Mutating an antibody Fv against a Flavobacteriales DUF493 protein

The starting design is an antibody Fv modelled across the strands and adjoining loops on one side of its target, a DUF493 domain-containing protein from Flavobacteriales. All structures and binding effects here are computed, not measured.

Target sequence: MEEFEGLKVQLEQTDFPQVYFFKFIVPNKNDNVARVSALYSSDTQVQMKPSSSGKFISMSAKQVMLSADEIISIYKKASAIEGIISL

Starting design: VH: EVKLEESGGGLVQPGGSMKLSCAASGFSFSFHLMDWVRQSPEKGLEWVAEITDKADNYAIHYAESVKGRFTVSRDDSKSSVYLQMNSLRAEDTGIYYCSGAEYFYWGQGTLVTVSA VL: QVVLTQSPGIMSASPGEKVTITCSASSSTNYIYWFQQKPGTSPKLWIYSNDDRTSGVPARFRGSGSGTSYSLTISRMEAEDAATYYCQQLYNNIWTFGGGTKLEIK

Predicted complex (target, then binder):
Amino acid sequence: MEEFEGLKVQLEQTDFPQVYFFKFIVPNKNDNVARVSALYSSDTQVQMKPSSSGKFISMSAKQVMLSADEIISIYKKASAIEGIISL
Amino acid sequence: EVKLEESGGGLVQPGGSMKLSCAASGFSFSFHLMDWVRQSPEKGLEWVAEITDKADNYAIHYAESVKGRFTVSRDDSKSSVYLQMNSLRAEDTGIYYCSGAEYFYWGQGTLVTVSA
Amino acid sequence: QVVLTQSPGIMSASPGEKVTITCSASSSTNYIYWFQQKPGTSPKLWIYSNDDRTSGVPARFRGSGSGTSYSLTISRMEAEDAATYYCQQLYNNIWTFGGGTKLEIK
């Protein structure tokens, strides 16, 4: 998967472990909230905010990440969610 | 990776018609609503029209200034959204942007000039 | 429909200055979006739902406010922040934009 190569290069220029701030936008369907929440460890607090139209949900989380590959793994798993926007 | 590309702009006389197209790639087009936004020096940014996705029954909304003259449509099989503009007026002059997913994605715009 | 009034229309700031741009709504609204636009480019969604930064937006940008009064703040102005900023809201399926604030670097 070459689509994350640029992000990986940028992340490898930073120090680890680090607190990484994930933001995803998903279509407002029950499955999607659960699927995004499952990307994180059980201790991670997930903040949710509906869009102005109510048709999308913004989902934010901060999590301590040990490597660039761990961050990339979350983005790869998130990309399987139809209609997701990764911020 | 995400690309929205508008086309179809140009010079048109008042009272004339024009159809704009926007081709999308790099995201799940059929799951997202699409908007047309225009910009002129006099009015700044002005929302024009919105068409939602299939799950929302393709609901359509228009700005009052264009209602009855403009028609928005989409073709999910072509990942494209369209704006049919009729009865054009000088005040419709501007750059027309295609925007998607509640404004997370924008095209580069196409210029529409309505002038005698 | 809801009218958004931005203030000031134009302003200048030196590097390192705190900048505040306001957006007043004619009636209460739930969420304000903020857009940044540089000459010759498309607008970019900068702040989502009052206070969420989109990807790549520096932490020095913060949105705040509620009801009829909203602000976009830059804690320390940088040269790259010179742009026009627009606020936007949705009410009864009608989107409206503010008139814009042009922010210039001194």

Numbering runs sequentially along each chain. Antibody residues are labelled VH or VL, and unlabelled residues belong to the target.

VH Phe31 and VH His32 in CDR-H1 meet the target's C-terminal stretch around Glu82 to Ile85, while VH Phe104 and VH Tyr105 in CDR-H3 cover parts of a hydrophobic patch formed by Ile25, Ile85 and Leu87. VH Glu102, VL Tyr33, VL Leu90 and VL Trp95 surround the loop from Ser51 to Ser53. Salt bridges join VH Asp56 to Lys55, and VL Asp51 and VL Asp52 to Lys49. This design is the initial running best, and each new design is built on the running best and compared with it.

VH L33P is predicted to bind about as tightly as the start. VH Leu33 in CDR-H1 only grazes Lys55 and Phe56, whereas the proline ring rests against Phe56. That closer contact brings no net benefit, and the leucine stays.

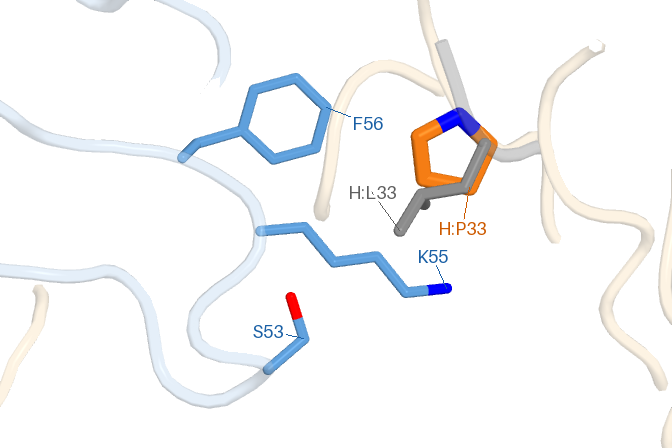
VH L33P near target Ser53, Lys55 and Phe56, with the old side chain gray, the new one orange and target residues blue. Only one of the repeated predictions is pictured each time, with dashes for its possible hydrogen bonds; the discussion ignores those that don't recur across predictions.

VH D56V + Y105W is predicted to bind far more weakly. Valine cannot make the salt bridge from CDR-H2 to Lys55, and tryptophan needs more room than the tyrosine lying against Ile85. The model no longer places the antibody reliably, so either mutation could be responsible. Neither is kept.

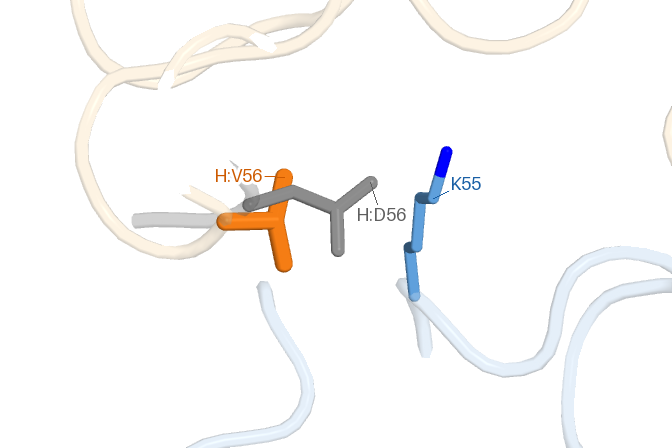
VH D56V with target Lys55.

With VH T52I + A101P, predicted binding is again far weaker, and no dependable complex emerges. VH Thr52 in CDR-H2 only brushes Lys55, and VH Ala101 only brushes Ile85, so lost contacts explain little. Proline may distort CDR-H3, or isoleucine may crowd its surroundings. Both are dropped.

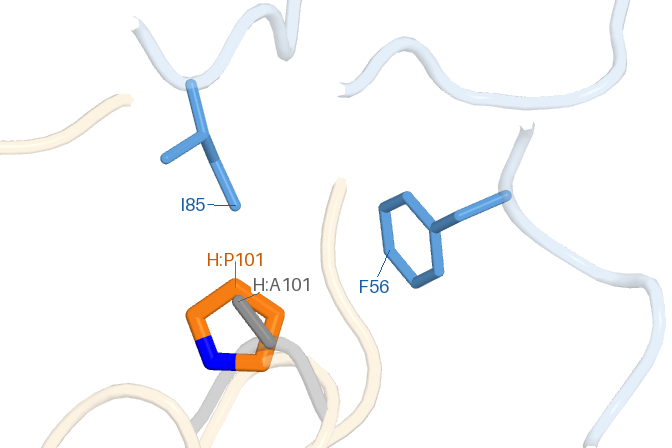
VH A101P beside target Phe56 and Ile85.

VH H32Q + E102D is also predicted to bind far more weakly, with an uncertain binding geometry. VH His32 normally fits against Phe56, Gly83 and Ile85 and hydrogen bonds to the Gly83 backbone. VH Glu102 hydrogen bonds to Ser51 and Ser53 and lies against Phe56. Glutamine lacks the flat ring and aspartate has a shorter reach, so both are plausible culprits. The starting design remains the running best.

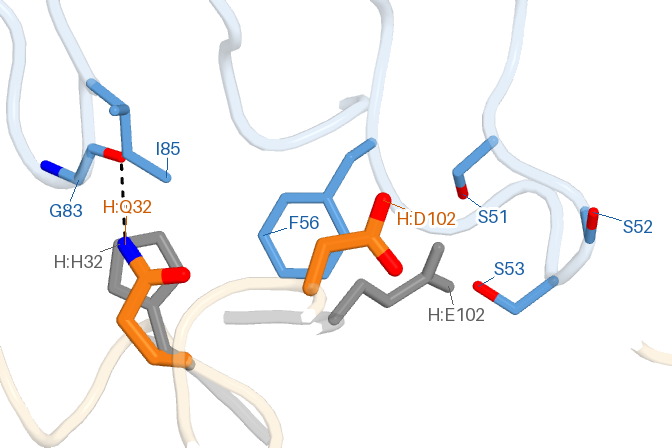
VH H32Q + E102D among target Ser51, Ser52, Ser53, Phe56, Gly83 and Ile85.

VH F31H + H32Y leaves predicted binding essentially unchanged. VH His31 keeps the Glu82 contact and adds Gly83. VH Tyr32 preserves the histidine's contacts and reaches on to Ile25, hydrogen bonding to its backbone. Meanwhile VH Phe104 loses Ile85 and framework residue VL Tyr48 loses Ile25, so gains and losses may cancel. The pair is not adopted.

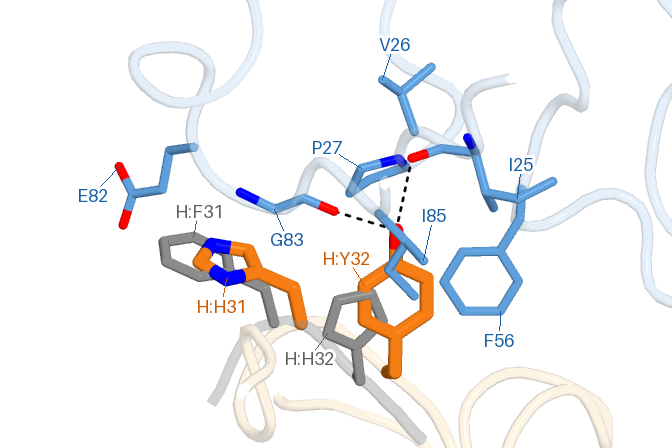
VH F31H + H32Y with target Ile25, Val26, Pro27, Phe56, Glu82, Gly83 and Ile85.

VL R53Q + T54S is predicted to bind more tightly and becomes the running best. The contacts in CDR-L2 don't explain why: VL residue 53 hydrogen bonds to Lys23 through its own backbone either way, and VL residue 54 has no lasting target contact before or after. Removing a positive charge near a lysine could help, but this design does not separate the two mutations.

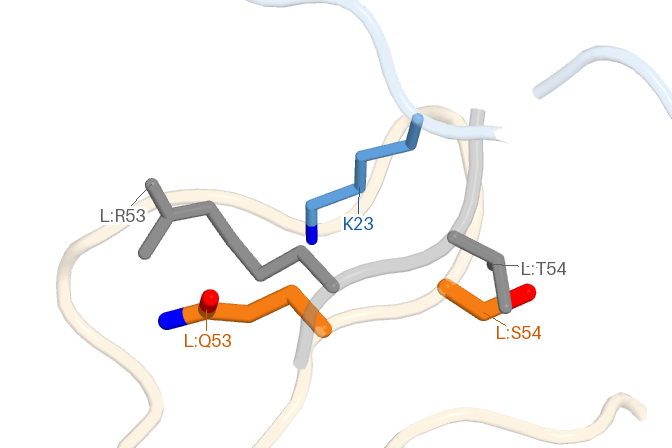
VL R53Q + T54S near target Lys23.

Adding VH S28D gives a design predicted to bind more tightly still, and it is carried forward. Serine at this CDR-H1 position hardly reaches Gly83, while aspartate sits against it and hydrogen bonds to its backbone. An exposed loop backbone is a natural partner for a short polar side chain, and this bond apparently outweighs a lost contact between VL Ser49 and Lys49.

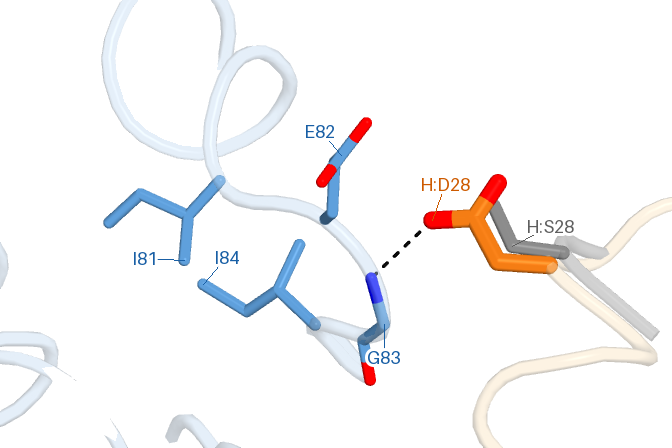
VH S28D next to target Ile81, Glu82, Gly83 and Ile84.

VH A101G + F104V is predicted to bind more weakly and is set aside. Glycine, like alanine, only skims Ile85. Valine still meets Ile85 and Leu87 but falls short of Ile25, which phenylalanine reaches. Elsewhere VL Tyr48 gains contact with Ser58 and VH Thr52 loses Lys55. Poorer coverage of the hydrophobic patch is a likely cost, though glycine could also loosen CDR-H3.

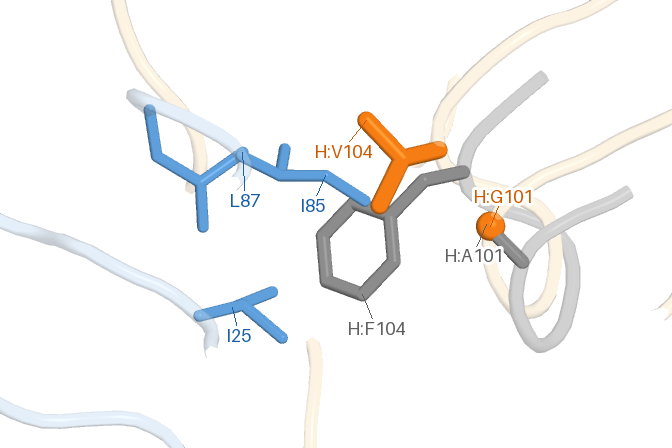
VH A101G + F104V facing target Ile25, Ile85 and Leu87.

For VL Y33F, the prediction is far weaker binding, with no reliable placement on the target. VL Tyr33 in CDR-L1 lies against Ser52 and hydrogen bonds to its backbone. Phenylalanine lacks only the hydroxyl, which suggests that this group helps seat the serine loop. Tyrosine stays.

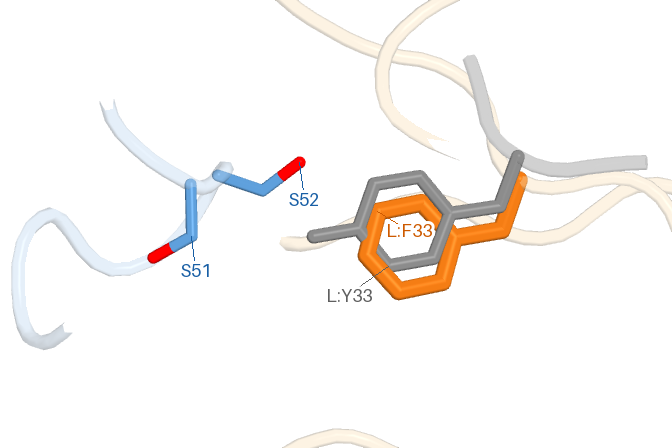
VL Y33F beside target Ser51 and Ser52.

VH D28L is predicted to bind far more weakly, and its position on the target is likewise unresolved. Leucine has a branched shape resembling aspartate but cannot hydrogen bond to the Gly83 backbone. The site seems to need polarity rather than just filling, and aspartate is retained.

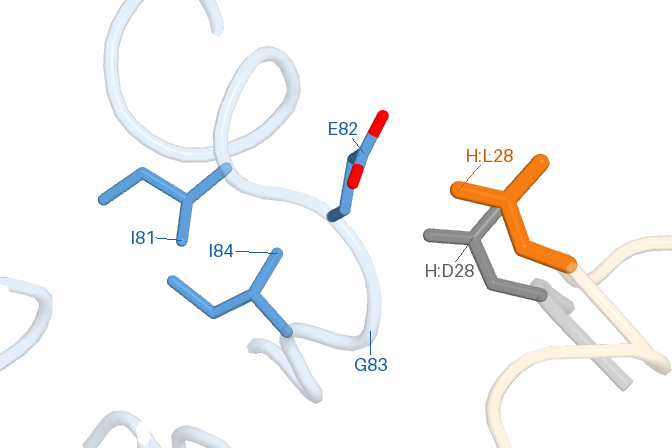
VH D28L by target Ile81, Glu82, Gly83 and Ile84.

Combining VH F31H + VL Q53R yields a design predicted to bind more weakly, which is not kept. In the running best, VH Phe31 touches Lys29, Glu82 and Gly83. Histidine gains a hydrogen bond to Glu82 but gives up Lys29, while VH Thr52 loses Lys55 and VH Phe104 loses Ile85. VL Arg53 keeps the backbone bond to Lys23 but brings back the positive charge. That fits the idea of repulsion there without proving it.

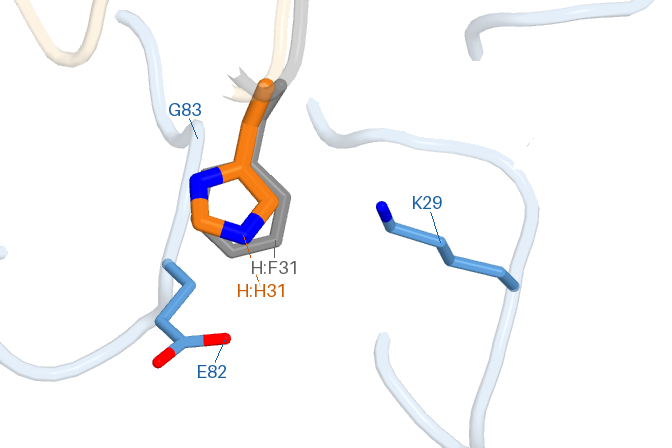
VH F31H with target Lys29, Glu82 and Gly83.

VH Y105S + VL Y33F is predicted to bind far more weakly and yields no trustworthy complex. Serine removes the ring that covers Ile85, and phenylalanine removes the hydroxyl that bonds to Ser52. Since VL Y33F has this effect alone, the design says little about VH Tyr105. The running best stands.

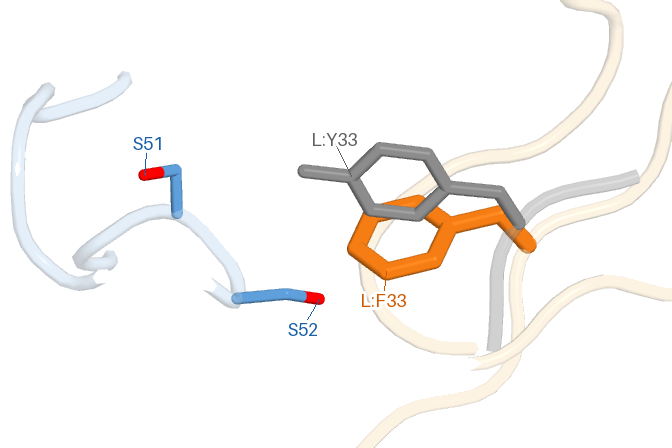
VL Y33F near target Ser51 and Ser52, with the variant superimposed on the earlier design's pose.

Weaker binding is predicted for VH F31Y + VL L90A, so both are discarded. VH Tyr31 trades the Lys29 contact for a hydrogen bond to Glu82, as histidine does. In CDR-L3, VL Ala90 touches Ser52 and bonds to it through its own backbone, but loses the leucine's contact with Ser53. The new hydrogen bonds may not repay the lost packing, although the cost cannot be assigned to either mutation.

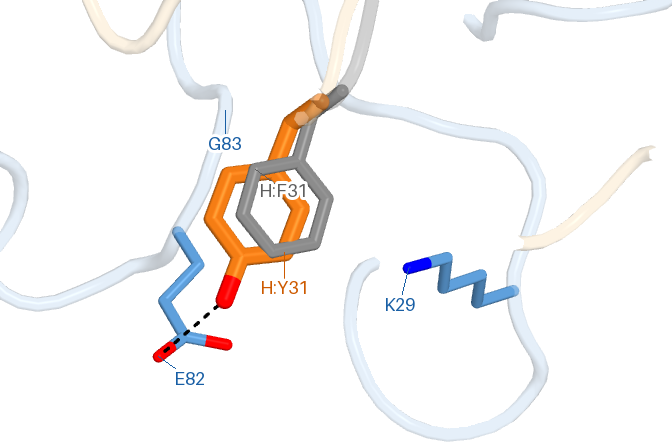
VH F31Y near target Lys29, Glu82 and Gly83.

VL D52G is predicted to bind more weakly. The aspartate forms a salt bridge with Lys49, and glycine makes no persistent target contact. VH Glu102 gains contacts with Ser52 and Ser53, and VL Tyr48 with Ser58, but these apparently do not compensate. The charge pair seems valuable even with VL Asp51 next door, and it is retained.

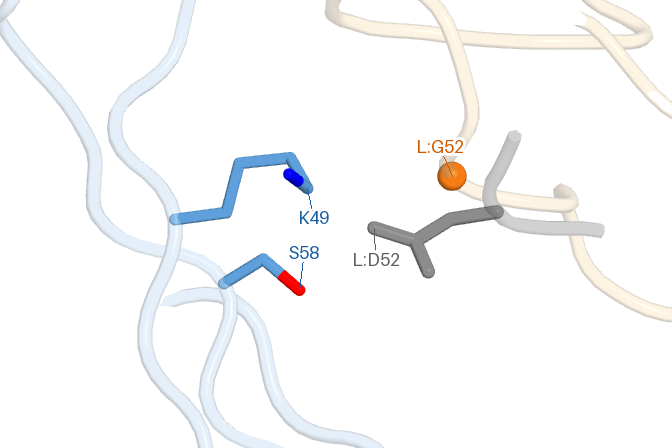
VL D52G with target Lys49 and Ser58.

With VL L90E, the antibody is predicted to bind more weakly, and leucine stays. Glutamate hydrogen bonds to Ser52 through both backbone and side chain but, like alanine, loses Ser53. Partly burying a charge costs favorable interactions with water, which may add to the penalty. A serine-rich surface does not automatically call for a polar partner.

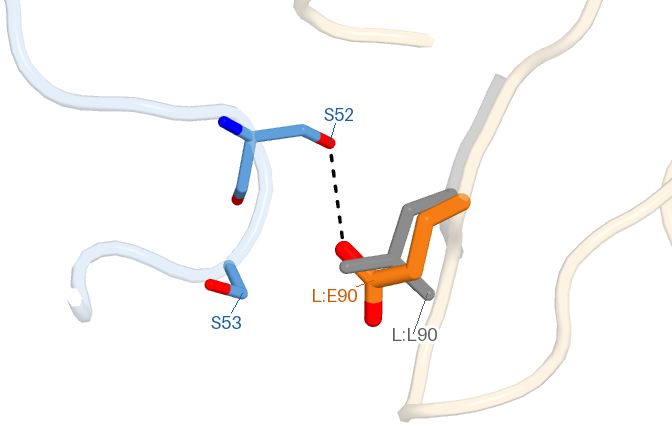
VL L90E against target Ser52 and Ser53.

VH H32N is predicted to bind far more weakly and is not carried forward. Asparagine keeps only the Phe56 contact, losing Ile85 and Gly83 along with the backbone hydrogen bond. Elsewhere VL Ser49 regains Lys49 and VH Thr52 loses Lys55. Given that the design with tyrosine here holds its own and the one with glutamine does not, this position appears to need a ring that can also hydrogen bond.

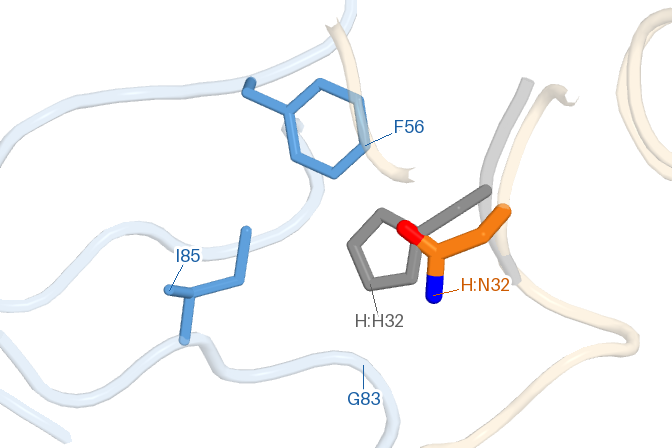
VH H32N among target Phe56, Gly83 and Ile85.

Tighter binding is predicted for VL S54T + S55W, which becomes the running best. VL Ser55 in CDR-L2 touches only Leu87, whereas tryptophan spreads over Ile85 and Leu87 and hydrogen bonds to the Ser86 backbone. A broad ring with an NH group suits hydrophobic side chains flanking exposed backbone. VL residue 54 returns to its original threonine and still has no lasting target contact, so tryptophan is the likelier contributor, though it is not tested alone.

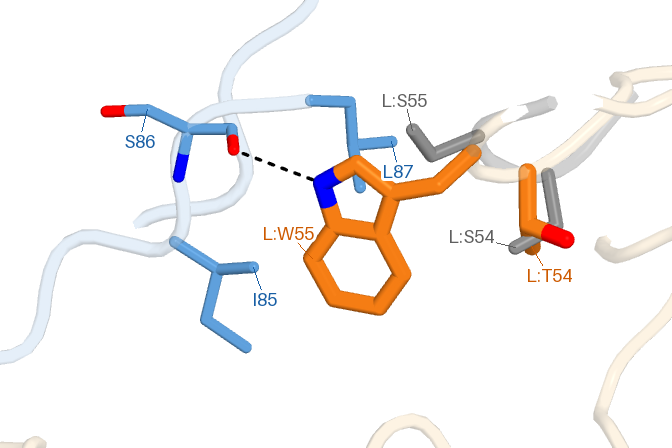
VL S54T + S55W near target Ile85, Ser86 and Leu87.

VH D28L + VL Q53Y is predicted to bind far more weakly and is dropped. VH Leu28 keeps a contact with Glu82 but loses Gly83 and its backbone bond, while VL Tyr53 loses the bond to Lys23 and merely grazes Leu87. New links from VL Asp52 to Lys23 and VL Tyr31 to Pro50 come with losses between VH Phe31 and Gly83, VH Glu102 and the Ser53 backbone, and VH Tyr105 and Ile85. VH D28L is very costly alone, so the tyrosine's share is unclear.

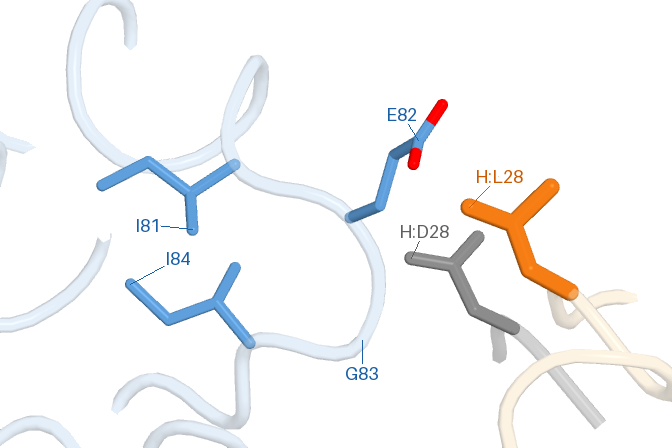
VH D28L alongside target Ile81, Glu82, Gly83 and Ile84.

The best design overall carries VH S28D + VL R53Q + VL S55W. It is predicted to bind far more tightly than the start, with moderate confidence in the modelled interface.

Final design: VH: EVKLEESGGGLVQPGGSMKLSCAASGFDFSFHLMDWVRQSPEKGLEWVAEITDKADNYAIHYAESVKGRFTVSRDDSKSSVYLQMNSLRAEDTGIYYCSGAEYFYWGQGTLVTVSA VL: QVVLTQSPGIMSASPGEKVTITCSASSSTNYIYWFQQKPGTSPKLWIYSNDDQTWGVPARFRGSGSGTSYSLTISRMEAEDAATYYCQQLYNNIWTFGGGTKLEIK

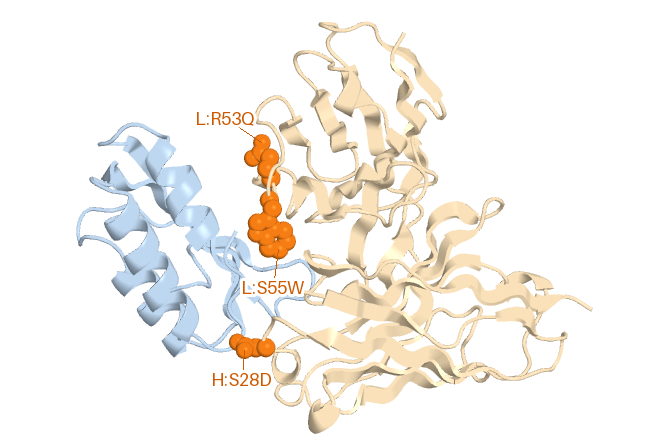
The final complex, with the target pale blue, the antibody pale orange and side chains that differ from the start shown as orange spheres.

Against this target, the predictions favor hydrogen bonding to the exposed C-terminal backbone while covering the hydrophobic side chains nearby. That means aspartate at VH 28 and a hydrogen-bonding ring at VH 32, both directed at Gly83. From designs with paired mutations, it probably also means large aromatics at VH 104 and VL 55 over Ile25, Ile85 and Leu87.

At the serine loop, the predictions favor leucine at VL 90 and tyrosine at VL 33, although the latter's hydrogen bond to Ser52 does not persist in the final model. Lys49 favors an acid at VL 52. The cases for VH Asp56 at Lys55, VH Glu102 at the serines and neutral VL Gln53 near Lys23 are reasonable, but none is isolated.

They disfavor leucine at VH 28, a small amide at VH 32, losing the VL Tyr33 hydroxyl or the VL Asp52 charge, and an acid at VL 90. Be wary of trading packing for a hydrogen bond, since the designs that do so at VH 31 or VL 90 are predicted to bind more weakly.